# Fitting a minibinder to a Rhodococcus nucleotidyltransferase domain

The surface this binder covers has three parts: a helical patch rich in leucine and methionine, strands bearing aspartates and branched hydrophobic residues, and loops that mix polar side chains with phenylalanines. It belongs to a nucleotidyltransferase domain-containing protein from Rhodococcus.

The target sequence: MTGDPEIEHHSGKPRTADTDRLLAVLAAHRSGLRDLAHTYCARDIHVFGSVARGDAGPRSDIDLLASFNGPDYEQLMAMLGFAEQLTELLGVAVDVIARELSVDFVPGPTIALEM

The starting minibinder, 94 residues long: SEIVRIGRALADHYEDSPEPDVRAMARFLKRGLDKGQIEDEEIFVILDAMASDLRGAGVDLMQEVAVPDGERVPALELFERSRRLRVESERWRQ

Modelled complex:
Amino acid sequence: MTGDPEIEHHSGKPRTADTDRLLAVLAAHRSGLRDLAHTYCARDIHVFGSVARGDAGPRSDIDLLASFNGPDYEQLMAMLGFAEQLTELLGVAVDVIARELSVDFVPGPTIALEM
Amino acid sequence: SEIVRIGRALADHYEDSPEPDVRAMARFLKRGLDKGQIEDEEIFVILDAMASDLRGAGVDLMQEVAVPDGERVPALELFERSRRLRVESERWRQ
Repeated sequence: MTGDPEIEHHSGKPRTADTDRLLAVLAAHRSGLRDLAHTYCARDIHVFGSVARGDAGPRSDIDLLASFNGPDYEQLMAMLGFAEQLTELLGVAVDVIARELSVDFVPGPTIALEM
Repeated sequence: SEIVRIGRALADHYEDSPEPDVRAMARFLKRGLDKGQIEDEEIFVILDAMASDLRGAGVDLMQEVAVPDGERVPALELFERSRRLRVESERWRQ
């Protein structure tokens, strides 16, 4: 049982049931997530926000941090399109922050998504 | 800050724009401001992109936008203020 995410979460508290639900949604759609990441050239995808902290509630969205290619406009459009398509795929609101457009943003705890 | 106020005013004004990319950018900006998850540099990038798409669509930027102090200001002026603030921000970072 070493490395159990529930035991090793940053808060030291058990994750909320909604956190577990949202992580399960991500796991159940790994293949579709990977395909969309390739389509939008999204790299180095990390969960942040309430899911990463383990304190998600019933109305929480999924917050992702990712890197994209190209000049600012292309990154912005890819970020918005990726978020839209992920929302459709997962059935849960997804927000995406482009890392290079928000260089001073400090997300707090993050969880890397294995692709 | 002034760019946050400008960003909020323009996001509120364009959140139901008939232009899909403008609407998406405005709604993203509004959510980011509400959640405290958006930095000034991203606001500058988004506003420049919105202005570009609005101009490309032939939207009249002399349309007045309500700002928080009750004043109404043409959208063009707010976008121009954003650009001036961005240039000033770059000088301070030098």

All structures and binding outcomes here are computational estimates, and none has been measured. Each candidate makes one substitution in the parent, meaning the best design so far.

## 1. E41W

Binder Glu41, in helix 3, only grazes target Leu101. How is E41W expected to affect binding?

Negatively, and by a wide margin. The candidate cannot be placed on the target with confidence, so there are no new contacts to inspect. Tryptophan may be too bulky for this spot, and the parent stays.

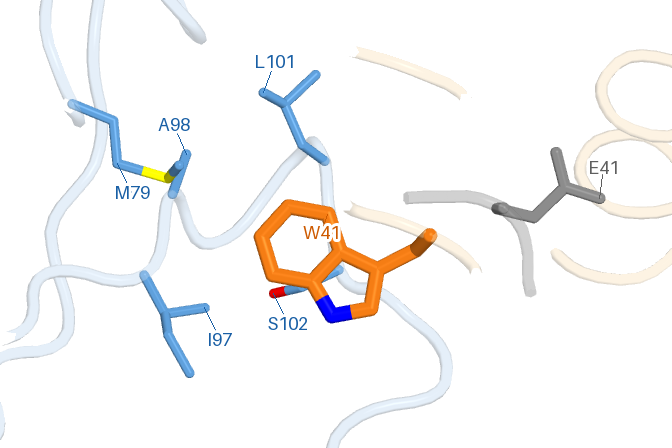
E41W near target Met79, Ile97, Leu101 and Ser102, with the old side chain gray, the new one orange and target residues blue. Only one of the repeated predictions is pictured each time, with dashes for its possible hydrogen bonds; the description keeps to bonds found in a majority of the models.

## 2. D53M

Further along helix 3, binder Asp53 rests against target Tyr73 and hydrogen-bonds to it. Which is predicted to bind more tightly, the D53M candidate or the parent?

The parent, by far, so Asp53 remains. No reliable arrangement of the complex emerges with methionine. It is a poor hydrogen-bond partner, so losing the polar link to the tyrosine is a plausible cause.

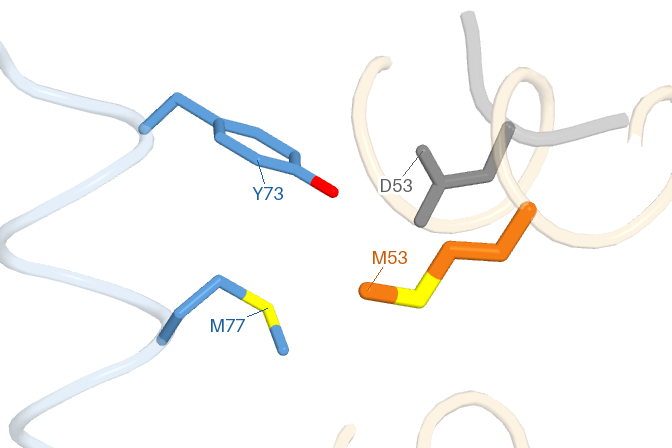
D53M beside target Tyr73 and Met77.

## 3. E39D

Binder Glu39 sits in the loop before helix 3, touching target Asp104 and Phe105. Is E39D predicted to enhance affinity, reduce it or leave it alone?

To enhance it greatly, and this candidate becomes the parent. Asp39 lies against target Ser102 and Asp104 and hydrogen-bonds to the backbone of Val103 and Asp104. Nearby, binder Glu42 and Val45 gain contact with target Leu101, and Glu42 also forms a backbone-to-backbone hydrogen bond with it.

Aspartate keeps the charge but is one carbon shorter, which probably lets the two proteins settle closer together. That seems to outweigh any repulsion from target Asp104.

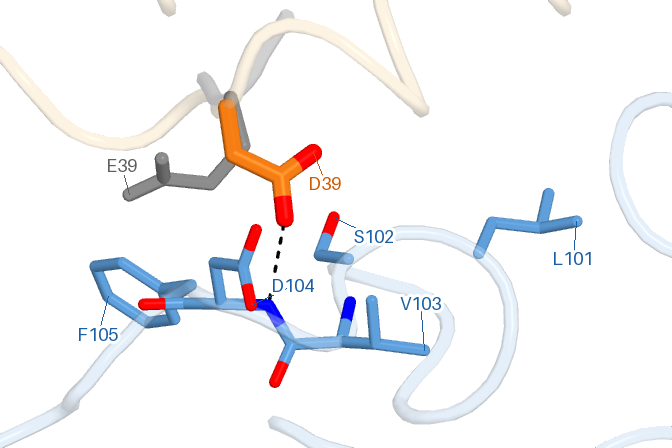
E39D with the target stretch from Leu101 to Phe105.

## 4. F28S

In helix 2, binder Phe28 presses against target Met79 and Leu80. Is F28S likely to hurt the interaction?

Yes, it is predicted to hurt badly, and the parent stands. The modelled binder finds no convincing position on the target. A small, polar serine presumably cannot cover the hydrophobic surface that the ring did.

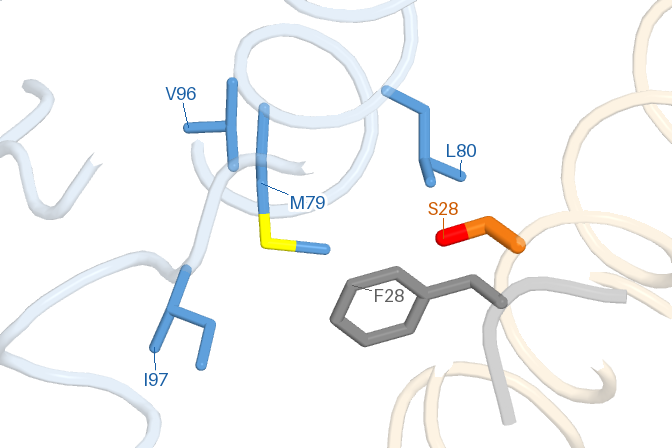
F28S facing target Met79, Leu80, Val96 and Ile97.

## 5. F28I

F28I puts a branched hydrophobic side chain in place of the same ring over target Met79 and Leu80. Would swapping the parent for this candidate improve predicted binding?

No, it would be a large setback, and Phe28 stays. Once more the placement of the binder is uncertain. Since isoleucine and serine both fare poorly, hydrophobicity alone seems insufficient, and the ring's size or flat shape probably matters.

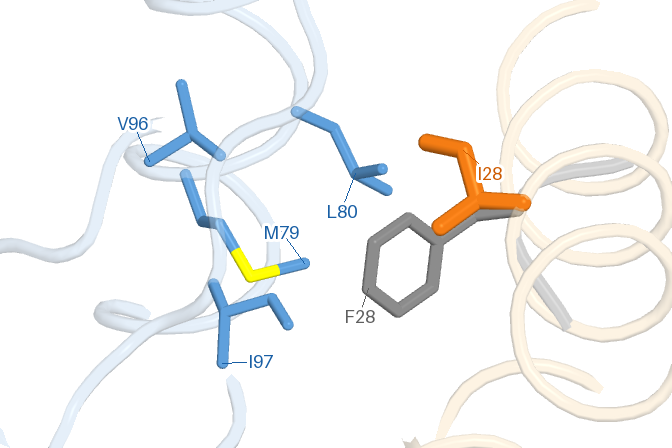
F28I, laid onto the parent's pose, with target Met79, Leu80, Val96 and Ile97.

## 6. E41N

In the current parent, binder Glu41 lies close to another negative charge, target Asp72. Would E41N count as a predicted affinity-maturing substitution?

Yes, computed affinity improves, making this the new parent. Asn41 hydrogen-bonds to the backbone of target Leu101 and touches Val103. Relief of charge repulsion may contribute, but tryptophan also removes the charge and fares badly in the starting design, so a compact polar fit probably counts too.

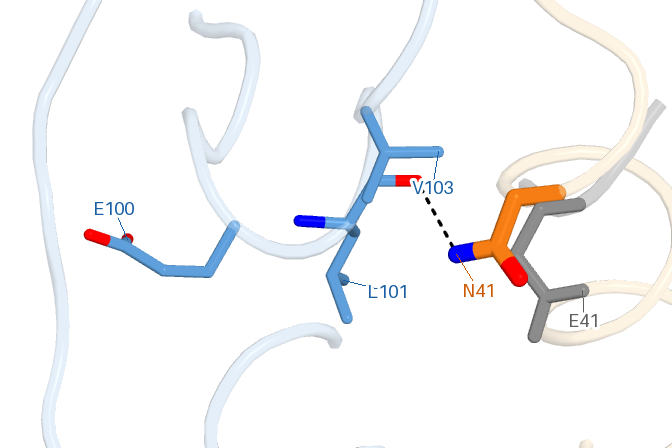
E41N next to target Glu100, Leu101 and Val103.

## 7. W92A

Binder Trp92, in helix 4, makes no consistent contact with the target. What impact is W92A expected to have on binding?

A negligible one, most likely. Alanine makes no lasting contact either, which may explain why removing so large a side chain matters so little. The substitution is not carried forward.

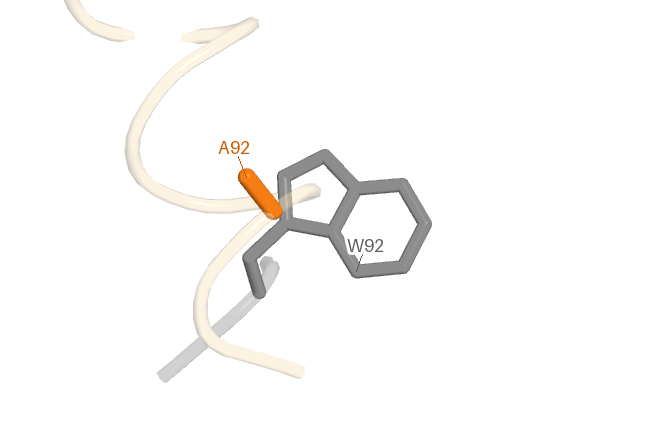
W92A, with no target residue near enough to draw.

## 8. N41W

Binder Asn41 holds its hydrogen bond to the backbone of target Leu101 and leans on Val103. Between N41W and the parent, which has the tighter modelled binding?

The parent does, by a long way, and it is kept. Trp41 touches target Leu101 and Val103, but the hydrogen bond is gone. Tryptophan also loses to glutamate, which lacks that bond, so awkward bulk is likely part of the cost.

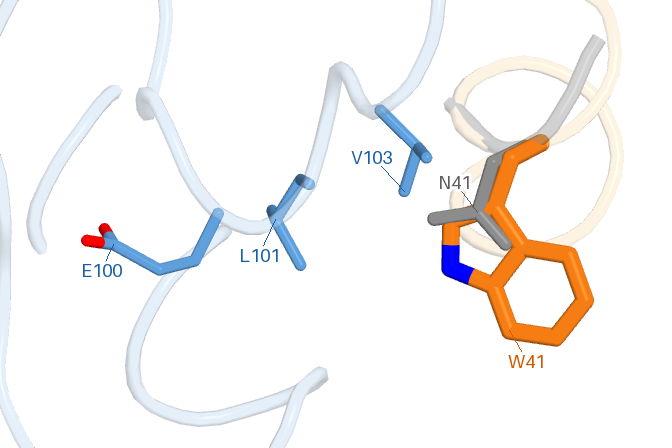
N41W alongside target Glu100, Leu101 and Val103.

## 9. E64Q

Binder Glu64 lies in the first strand, without a stable partner on the target. Should we expect E64Q to be affinity-enhancing, affinity-reducing or neutral?

The prediction is neutral, and the parent is unchanged. Glutamine does not engage the target either, so the charge here appears to matter little to the interface.

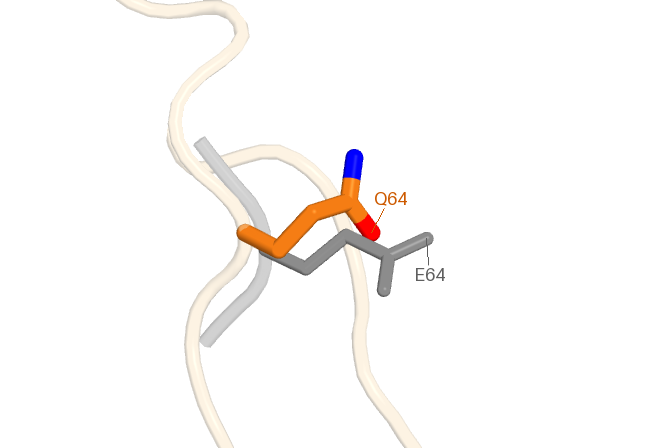
E64Q, with no target residue within drawing range.

## 10. E42L

Binder Glu42, in helix 3, touches target Leu101, shares a backbone hydrogen bond with it, and also hydrogen-bonds to target Ser102. Is E42L likely to harm the interaction?

No, it is predicted to help, and the candidate takes over as parent. Leu42 keeps the backbone bond and the contact with target Leu101, and now reaches target Ile97. Nestling leucine against these hydrophobic residues seems worth more than the lost bond to Ser102.

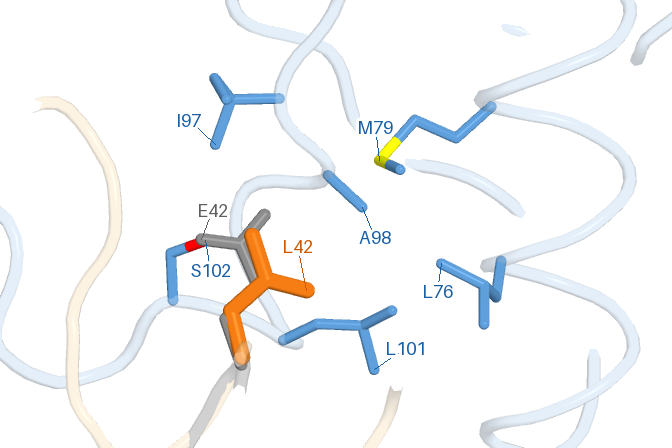
E42L among target Leu76, Met79, Ile97, Leu101 and Ser102.

## 11. Q37K

Binder Gln37, a loop residue, contacts target Phe48 and Phe105 and hydrogen-bonds to Asp63. Would moving to Q37K improve modelled binding?

No, it is a sideways step, so Gln37 stays. Lysine forms a salt bridge with target Asp63 but gives up the phenylalanine contacts. The gain and the loss may roughly cancel.

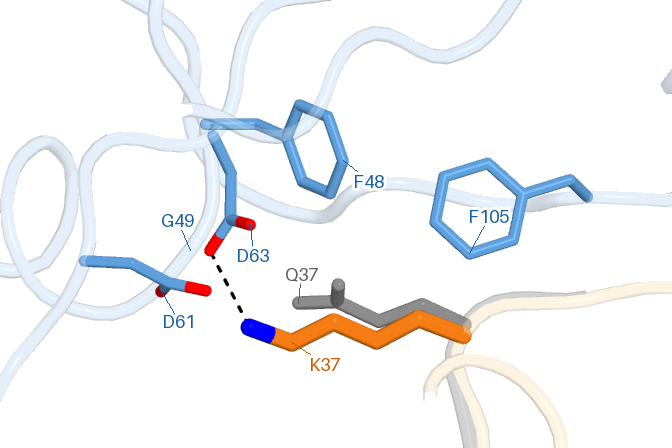
Q37K with target Phe48, Asp61, Asp63 and Phe105.

## 12. D53E

Binder Asp53 still sits against target Tyr73, with a hydrogen bond between them. Would D53E be expected to mature affinity?

No, predicted affinity stays flat, and the parent is retained. Glu53 keeps the hydrogen bond but loses the packing, while binder Asp21 loses touch with target Met77. Set beside the methionine result, this suggests that a good hydrogen-bond acceptor matters more than exact length.

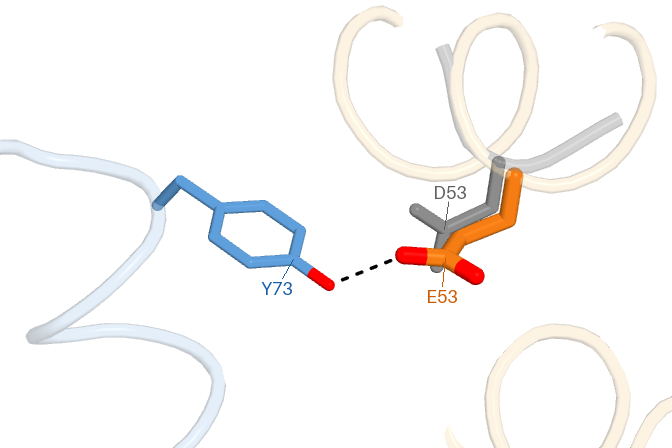
D53E opposite target Tyr73.

## 13. R93N

Near the binder's C-terminus, Arg93 forms a salt bridge with target Asp104. How might we describe the predicted effect of R93N on binding?

Most likely negligible, so it is not adopted. Asn93 loses the bridge and finds no regular partner in its place. An ion pair near a flexible chain end may contribute little, since water competes for both charges.

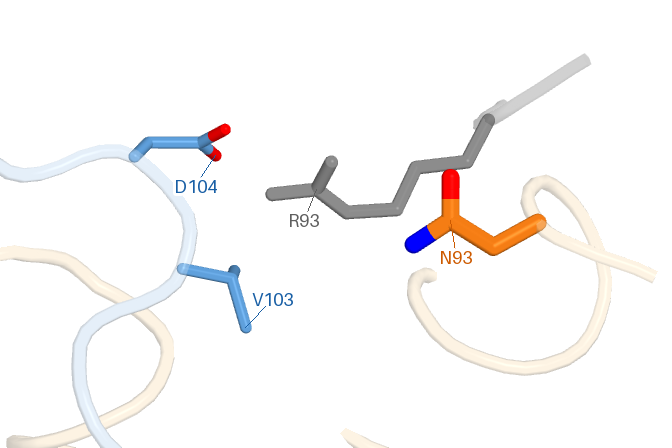
R93N near target Val103 and Asp104.

## 14. D21N

Binder Asp21, in helix 2, rests on target Met77. Which is computed to hold the target more tightly, D21N or the parent?

Neither, as they look equivalent, and the parent continues. Asparagine has nearly the same shape and keeps the methionine contact, which apparently does not depend on charge.

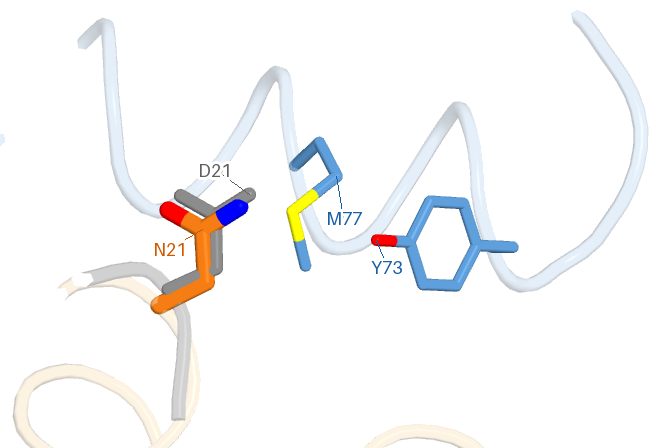
D21N beside target Tyr73 and Met77.

## 15. Q63E

Binder Gln63 occupies a loop and has no persistent target contact. Does Q63E raise, lower or preserve predicted affinity?

It roughly preserves it, leaving the parent in place. The new glutamate also stays disengaged, so its charge probably has little bearing on the interface.

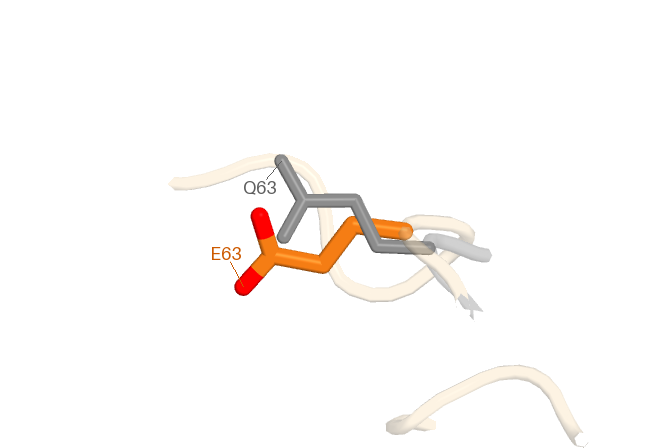
Q63E, with no target residue close enough to show.

## 16. M25A

Binder Met25, in helix 2, lies across target Leu76 and Met77. Is M25A likely to weaken the modelled interaction?

No, it probably stays about the same, and the parent is kept. Ala25 loses both contacts and merely brushes target Leu80. The contacts do not explain why this loss is tolerated.

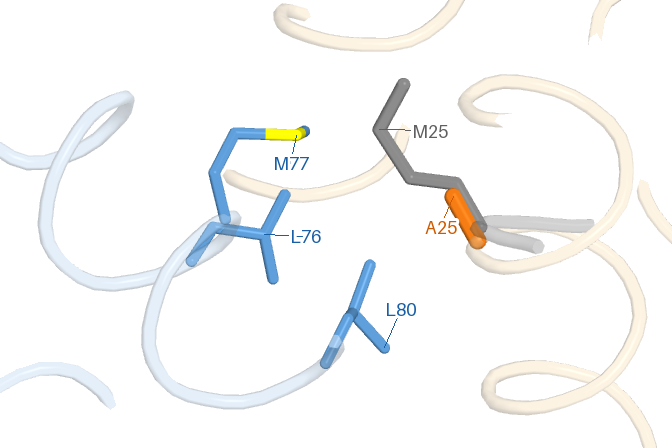
M25A with target Leu76, Met77 and Leu80.

## What this target wants from a binder

The best design overall carries E39D/E41N/E42L and is predicted to bind far better than the start.

Its sequence: SEIVRIGRALADHYEDSPEPDVRAMARFLKRGLDKGQIDDNLIFVILDAMASDLRGAGVDLMQEVAVPDGERVPALELFERSRRLRVESERWRQ

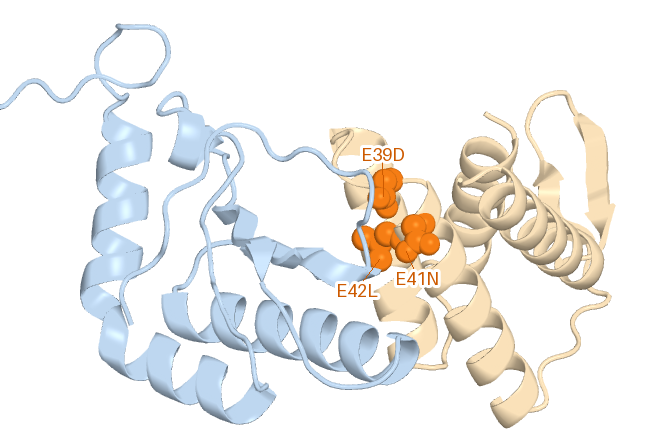
The whole final complex, with the target pale blue, the binder pale orange and the E39D/E41N/E42L side chains as orange spheres.

The predictions favor a close fit where the binder's loop runs into helix 3. That means a short aspartate at 39 and a compact asparagine at 41, both bonding to the target backbone between Leu101 and Phe105, plus a leucine at 42 against target Ile97 and Leu101. They also favor phenylalanine at binder position 28, over target Met79 and Leu80, and an acidic hydrogen-bond partner at 53 for target Tyr73.

Binder Arg31, Lys35 and Arg86 form salt bridges with target aspartates, while binder Val45, Ile46 and Ala49 cover the helical patch, though no candidate tests their importance. Binder positions 21, 25, 37, 63, 64, 92 and 93 each tolerate the one substitution tried. The things to avoid, according to the predictions, are tryptophan at 41, methionine at 53, and trading the ring at 28 for a smaller side chain.